# Side-chain swaps in a minibinder against peptidyl-tRNA hydrolase

The surface that the binder covers on this peptidyl-tRNA hydrolase, from Euteleostomi, consists of a largely hydrophobic helix face, a neighbouring strand and the loop that follows the strand. The binder is an 84-residue miniprotein with three helices. All structures and binding outcomes described here come from computation, and none from experiment.

Target sequence: LDSQHSQDVNPVFLQQLRELDIPEEAAKQALLHTRNVSAEEAAMYYFNKLENEEEGDDDLMFKMVFVVNMDLAMGVGKVSLVVWMCSVFMYMIHLEETAWTFDTRAKKVVVQGTNVAHLLELQALAMSLSLPTYLVQDAGLTQVEAGSRTVLAIMGEEEIVNNVTGSLKLL

Starting binder: MSFDASKKGDKKFAKFLEAALKNKESFRKFLKSIFYNMKDDYFSQNGGSPEFQRLVSERIDKMIEENLDESFEKYKEVLEELKQ

Backbone model:
């Protein structure tokens, strides 16, 4: 019962981490991240994460997700071009926030969206979480109707972005 | 449907891309048109100060100039793949 919930942690491992003076909430997150395998793995995760934070904020995990409107049946070439241009544009919008961390550690993921209504729902959810978004409009360059909404870009810290798009299938 | 709209759209896209890749100046204009349209569309959705919008325009221009040669050659390869 208690191991079926994603926030459930092994109480024996949690106690072992408390004995190492790891704060309870950080210990829970470390155990969940390392999948409750052992207190040692969770402790290594925590101390490695702590060491990286002392060296600066260069391990901040930014993620950019591109939700493709599959209802438009766009060809692979167009999807690739639209996603590339959108990714470059979103970098330029948020350059000061992402300039030094994005070029080496940011994740870019392309996922499937059902139709424009789905993309609008995801955009609204992302906006409610204060995530930068951009819903791309086709300028009539391709086989789809001009003005069609082709791709939704969402950007931000990985954990928050995953709340919006984490269940969507990869493209 | 077995409607030929996809094939017709592919030919139209290939012709447009071929025109954009005629030379580096054509490609520069193509990229600028696309990114400035994206800028206007983005700010219509999200808002932004006139100062920030000008900053983004400057970033677009700089990005295009810094990457023009590499992008031009890359997308010539994409065009050749589309013709096959």
């Amino acid at each position: 019962l208690d191991s079926q919930h994603s926030q459930d942690v092994n109480p024996v491992f949690l106690q072992q981490l408390r004995e190492l003076d790891i704060p309870e909430e950080a210990a829970k997150q470390a155990l969940l991240h390392t999948r409750n395998v052992s207190a040692e793995e969770a402790a290594m995760y925590y101390f490695n994460k702590l060491e990286n934070e002392e060296e600066g904020d260069d391990d901040l995990m930014f993620k950019m997700v591109f939700v493709v409107n599959m209802d438009l049946a766009m060809g692979v070439g167009k999807v690739s071009l639209v996603v590339w241009m959108c990714s470059v544009f979103m970098y330029m919008i948020h350059l000061e926030e992402t300039a030094w961390t994005f070029d080496t550690r940011a994740k870019k993921v392309v996922v499937q969206g059902t139709n424009v209504a789905h993309l609008l729902e995801l955009q609204a959810l992302a906006m409610s979480l204060s995530l930068p978004t951009y819903l791309v409009q086709d300028a009539g360059l391709t086989q789809v109707e001009a003005g069609s909404r082709t791709v939704l870009a969402i950007m931000g810290e990985e954990e928050i972005v995953n709340n919006v798009t984490g269940s969507l299938k990869l493209l | 449907m077995s409607f030929d709209a996809s094939k017709k759209g592919d030919k139209k896209f290939a012709k447009f891309l071929e025109a954009a890749l005629k030379n580096k100046e054509s490609f520069r204009k193509f990229l600028k048109s696309i990114f400035y349209n994206m800028k206007d569309d983005y700010f219509s959705q999200n808002g932004g100060s006139p100062e920030f919008q000008r900053l983004v325009s400057e970033r677009i221009d700089k990005m295009i100039e810094e990457n023009l040669d590499e992008s031009f050659e890359k997308y010539k390869e994409v065009l050749e793949e589309l013709k096959q």

The target helix presents Leu81, Met85, Val88, Phe89, Met92 and Ile93, mostly to the binder's second and third helices. The second helix also meets the target strand around Tyr134, while the first reaches the target loop at Leu141 and Thr142. Each step is made on the best design so far and compared with it.

## The target loop and the near end of the target helix

Step 1 makes the swap I34R in the binder's second helix, and predicted binding is improved. The isoleucine rests against target Met85. Arginine keeps that contact, extends to target Leu141 and forms a salt bridge with target Asp138. Its shape seems to suit this border between helix and loop, since the aliphatic stem can cover hydrophobic surface while the charged tip meets an acid. Elsewhere, binder Tyr42 gains a hydrogen bond to target His94, and binder Phe35 and Arg59 lose some packing. I34R is carried forward.

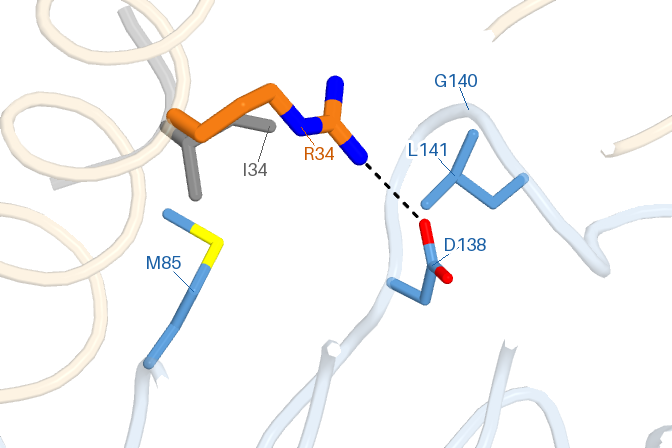
I34R beside target Met85, Asp138, Gly140 and Leu141, with the old side chain in gray, the new one in orange and target residues in blue. Dashes in these pictures mark polar contacts in a single prediction; the discussion ignores those that don't recur across predictions.

Step 2 places F16M in the first helix and leaves predicted binding essentially unchanged. Phenylalanine and methionine both lie against target Leu141, which suggests that a flexible hydrophobic chain serves here about as well as a ring. Binder Phe35 and Met63 gain packing along the target helix, and binder Asp10 loses touch with target Gly75. The binder keeps Phe16.

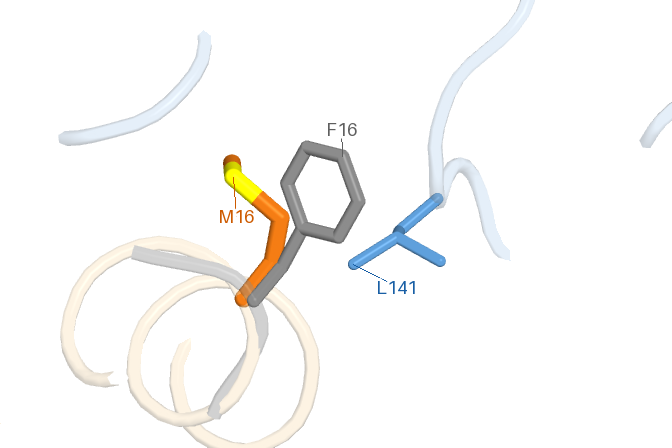
F16M next to target Leu141.

With K74V in the third helix, step 3 ranks about level with the best design so far. The lysine only grazes target Trp84, and the shorter valine has no lasting contact with the target. A few contacts shift elsewhere, including the loss of the hydrogen bond from binder Tyr42 to target His94. The lysine probably contributes little to the interface, and the swap is not retained.

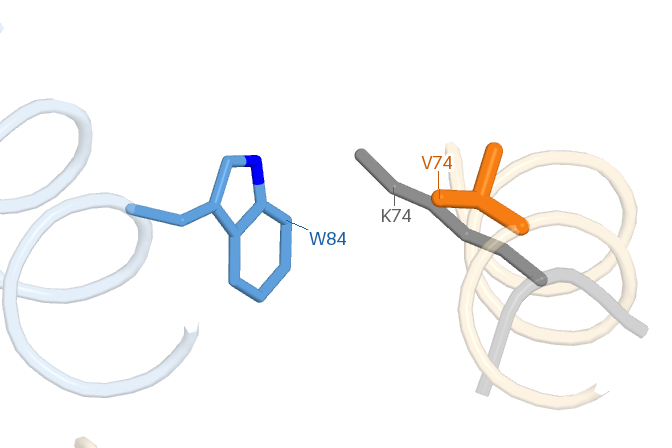
K74V near target Trp84.

## The strand edge and the middle of the target helix

Step 4 tries N46V in the second helix, and the design ranks lower. The asparagine makes a hydrogen bond to the backbone of target Thr133. Valine has no polar group on its side chain to replace that bond, and it finds no consistent packing in exchange. The lost bond is the likely cost, although valine's modest helix propensity could also matter. The binder keeps Asn46.

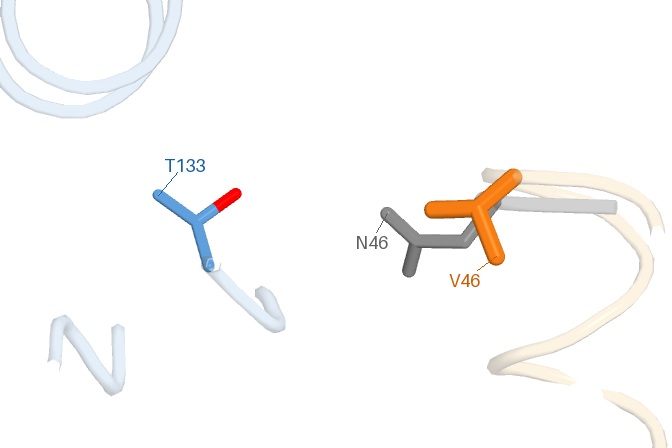
N46V alongside target Thr133.

Step 5 combines F35V in the second helix with R59S in the third, and predicted binding is sharply reduced. Before the swaps, binder Phe35 covers target Met85 and Val88. Binder Arg59 lies along target Met92 and Glu96, with a hydrogen bond to the backbone of the former and a salt bridge to the latter.

After the swaps, the binder cannot be placed reliably on the target, so there are no new contacts to interpret. Shortening both side chains plausibly removes hydrophobic cover and polar anchoring together, but the damage cannot be assigned to either swap alone. Both are discarded.

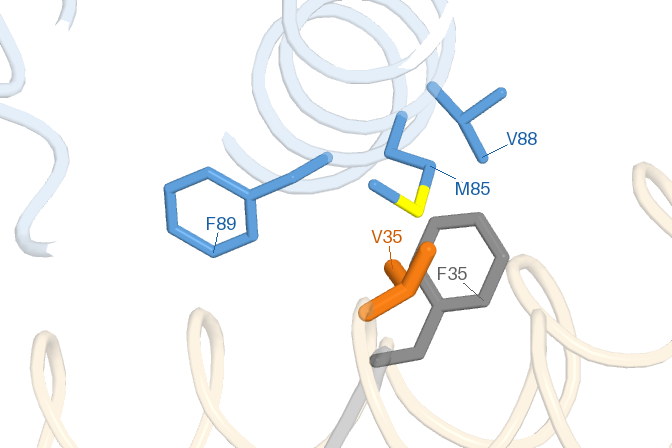
F35V with target Met85, Val88 and Phe89.

## The first turns of the target helix

In step 6, L82T near the end of the binder's third helix makes no appreciable difference to predicted binding. The leucine touches target Gly77, whereas the smaller, more polar threonine has no regular partner on the target. Binder Asp10 also parts from target Gly75. These contacts at the rim appear to count for little, and the binder stays with Leu82.

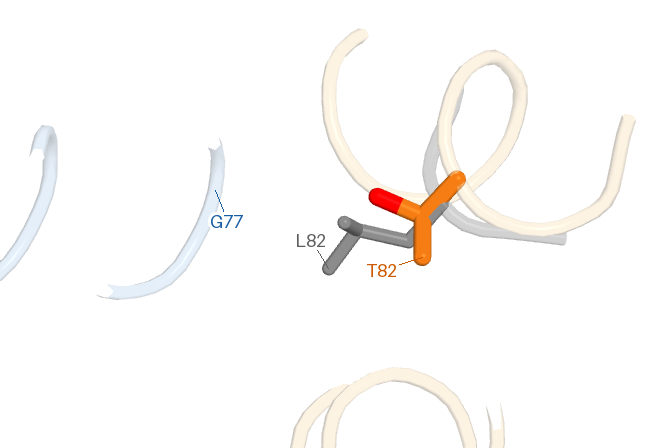
L82T near target Gly77.

Step 7 introduces Y75W in the third helix, and predicted binding is greatly improved. The tyrosine sits against target Leu81 and Trp84. Tryptophan holds both and also reaches target Ser80. Further along the interface, binder Phe35 regains target Phe89, and binder Met63 meets target Met92. The broader indole ring probably covers this part of the helix more completely, and it may help the neighbouring surfaces settle together. Y75W joins I34R in the best design so far.

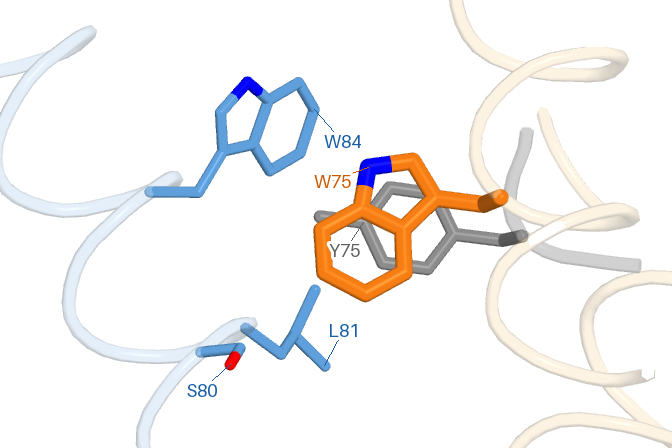
Y75W against target Ser80, Leu81 and Trp84.

Step 8 brings L31W into the second helix, and the design ranks far lower. The leucine contacts target Trp84 and Trp100. Tryptophan keeps target Trp84, gives up Trp100 and takes up Leu81 and Met85.

Around it, binder Phe30 loses target Leu81, binder Ser71 loses target Trp84, and binder Met63 loses target Met92. New contacts from binder Asp10, Phe35 and Val56 do not make up the difference. A reasonable reading is that the large ring crowds a site that leucine already fills, displacing its neighbours. The binder keeps Leu31.

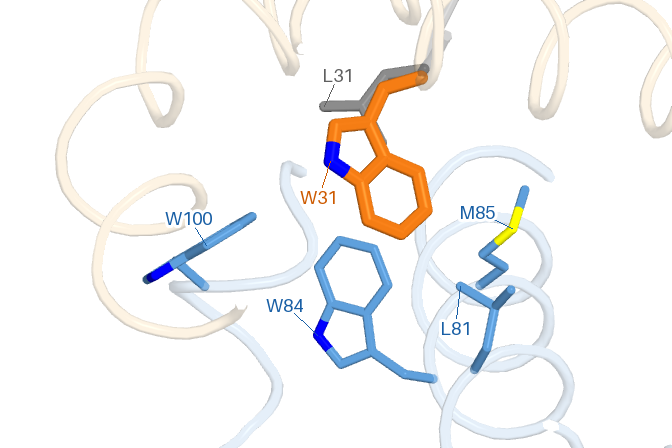
L31W among target Leu81, Trp84, Met85 and Trp100.

## Along the hydrophobic face and across to the strand

V56I in the third helix is step 9, and predicted binding holds steady. The valine touches target Ile93, and isoleucine, larger by a carbon, also reaches target Phe89. Binder Phe43 picks up target Ile93 as well. The added contacts bring no clear gain, for reasons they do not reveal, and the binder keeps Val56.

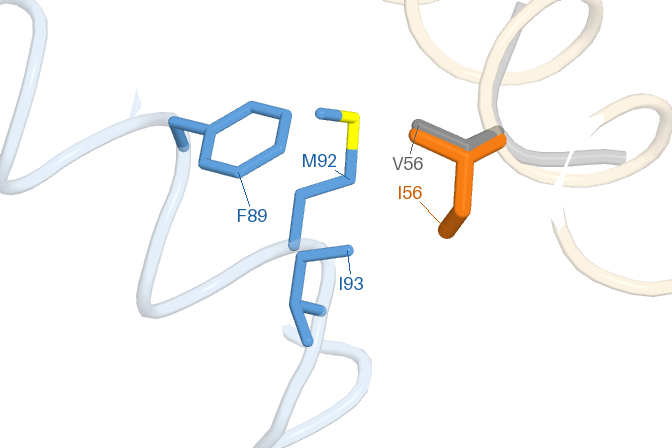
V56I facing target Phe89, Met92 and Ile93.

Step 10 pairs N37Y in the second helix with M63F in the third, and the design ranks higher. Binder Asn37 has no stable partner on the target, whereas tyrosine makes a hydrogen bond to the backbone of target Gln137 and lies over target Asp138 and Ala139. At binder position 63, phenylalanine preserves methionine's contacts with target Val88 and Met92 and trades target Trp100 for Trp84.

Binder Phe13, Asp41 and Phe43 also gain packing, while binder Gln45 slips off target Tyr134 and binder Asn46 loses its bond to target Thr133. The benefit could come from the new hold on the strand and loop, from a rigid ring on the hydrophobic face, or from both, since neither swap is tested alone. Both are carried forward.

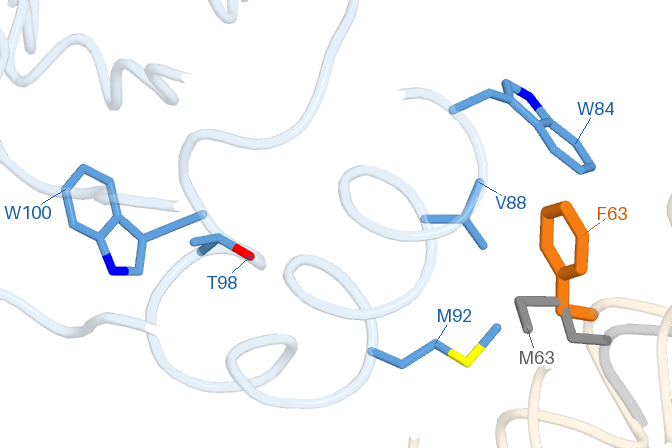
M63F with target Trp84, Val88, Met92, Thr98 and Trp100.

Step 11, F52L in the third helix, leaves the ranking about where it is. The phenylalanine reaches target Ile93, and leucine no longer engages the target consistently. Binder Tyr42, Phe43 and Val56 also cover that isoleucine in the best design so far, which may explain why the loss is tolerated. The binder retains Phe52.

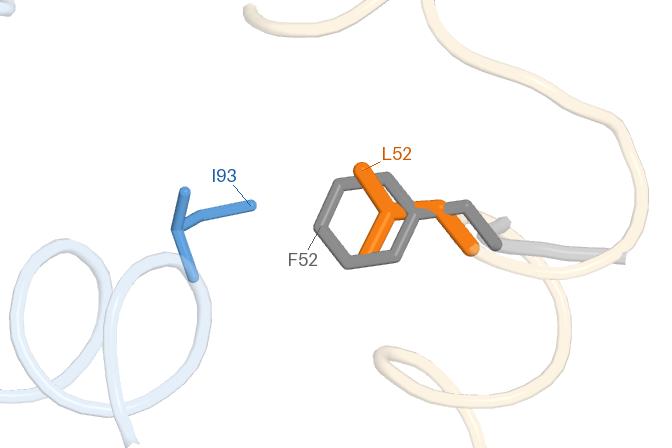
F52L near target Ile93.

Step 12 puts M38Q in the second helix, with predicted binding about the same. The methionine spans target Met85, Cys86, Phe89 and Tyr134, and its backbone makes a hydrogen bond to that tyrosine. Glutamine keeps the bond and the contacts with the aromatic rings, but lets go of target Met85 and Cys86. Binder Asp10 also gains target Gly75. A polar amide might be expected to fare poorly in such hydrophobic surroundings, yet the remaining packing appears sufficient. The swap is not kept.

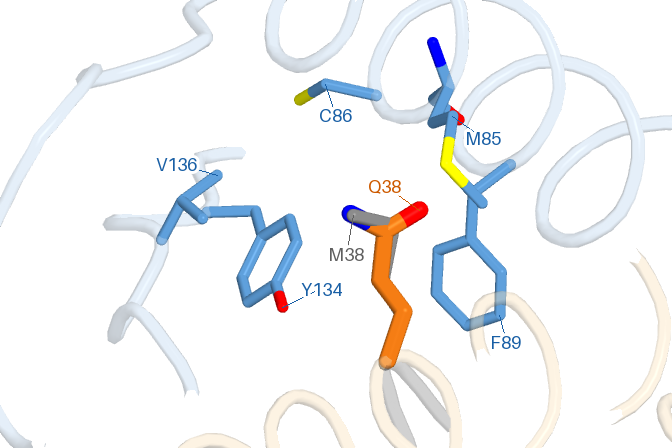
M38Q among target Met85, Cys86, Phe89, Tyr134 and Val136.

Step 13 tries M38I at the same position, and predicted binding is again unchanged. Isoleucine touches target Met85, Phe89 and Tyr134, but lacks methionine's contact with target Cys86 and its backbone hydrogen bond. Methionine, glutamine and isoleucine all meet target Phe89 and Tyr134, so that shared packing may be what this position supplies. The binder keeps Met38.

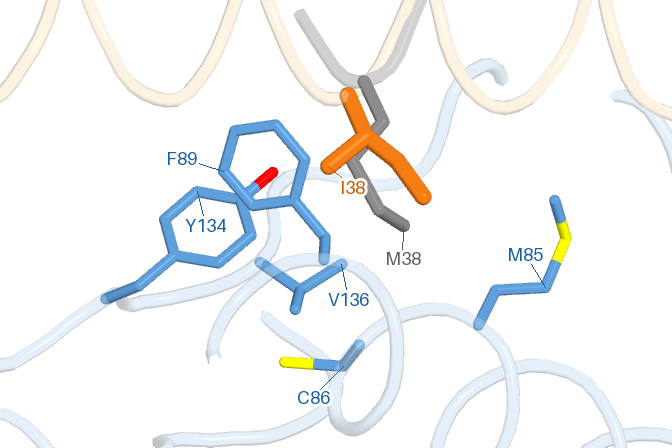
M38I with target Met85, Cys86, Phe89, Tyr134 and Val136.

## The binder's N-terminal loop and third helix

Step 14 makes F3I in the binder's N-terminal loop, and the design ranks about the same. Neither side chain stays in contact with the target, so the swap presumably has little bearing on the interface. The binder keeps Phe3.

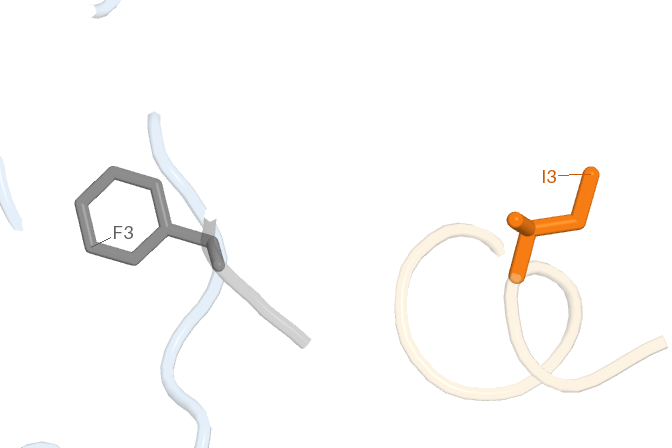
F3I, with the old binder laid onto the new pose and no target residue close enough to be drawn.

Step 15 applies W75Y in the third helix, and predicted binding is reduced. Tyrosine still meets target Leu81 and Trp84 but falls short of Ser80. Binder Gly9 loses its backbone hydrogen bond to target Gln143, and target Gln137 loses both its bond from binder Tyr37 and its packing with binder Asp41, although binder Gln45 returns to target Tyr134. The result agrees with step 7 and suggests that the larger ring helps seat the binder beyond its own patch. The binder keeps Trp75.

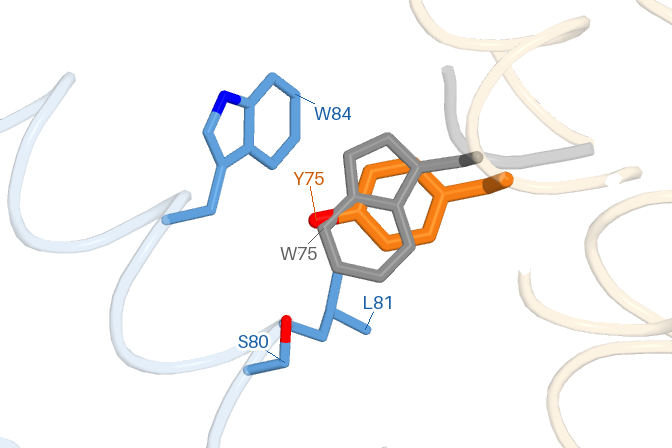
W75Y against target Ser80, Leu81 and Trp84.

## The whole interface

The best design overall carries I34R, N37Y, M63F and Y75W. It ranks far higher than the start, and its interface is predicted with confidence.

Final binder: MSFDASKKGDKKFAKFLEAALKNKESFRKFLKSRFYYMKDDYFSQNGGSPEFQRLVSERIDKFIEENLDESFEKWKEVLEELKQ

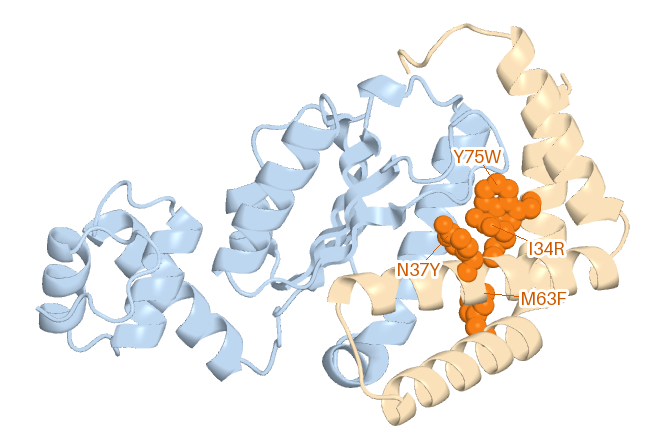
The whole final complex, with the target in pale blue, the binder in pale orange and the side chains that differ from the start as orange spheres.

The predictions favor broad hydrophobic cover of the target helix. The clearest preference is for tryptophan over tyrosine at binder position 75, across target Ser80, Leu81 and Trp84. Binder Phe35 and Phe63 cover the middle of that helix, and binder Arg59 adds a hydrogen bond to the backbone of target Met92 and a salt bridge to target Glu96. The evidence for these last three binder positions comes only from paired swaps.

Along the target strand and loop, the predictions favor side chains that carry polar groups. Arginine ranks above isoleucine at binder position 34, where it spans target Met85 and Leu141, though its salt bridge is absent from the final model. Binder Tyr37, introduced together with Phe63, joins binder Asp41 and Gln45 in hydrogen bonding to the strand's backbone. Asparagine ranks above valine at binder position 46, although its own hydrogen bond does not persist in the final design.

Binder positions 3, 16, 38, 52, 56, 74 and 82 tolerate the swaps tried without a clear predicted gain. The changes to avoid, on these predictions, are tryptophan in place of binder Leu31, valine in place of Asn46, and shortening Phe35 and Arg59 together. Extra bulk appears to help where it reaches more of the target without pushing neighbouring binder residues off it.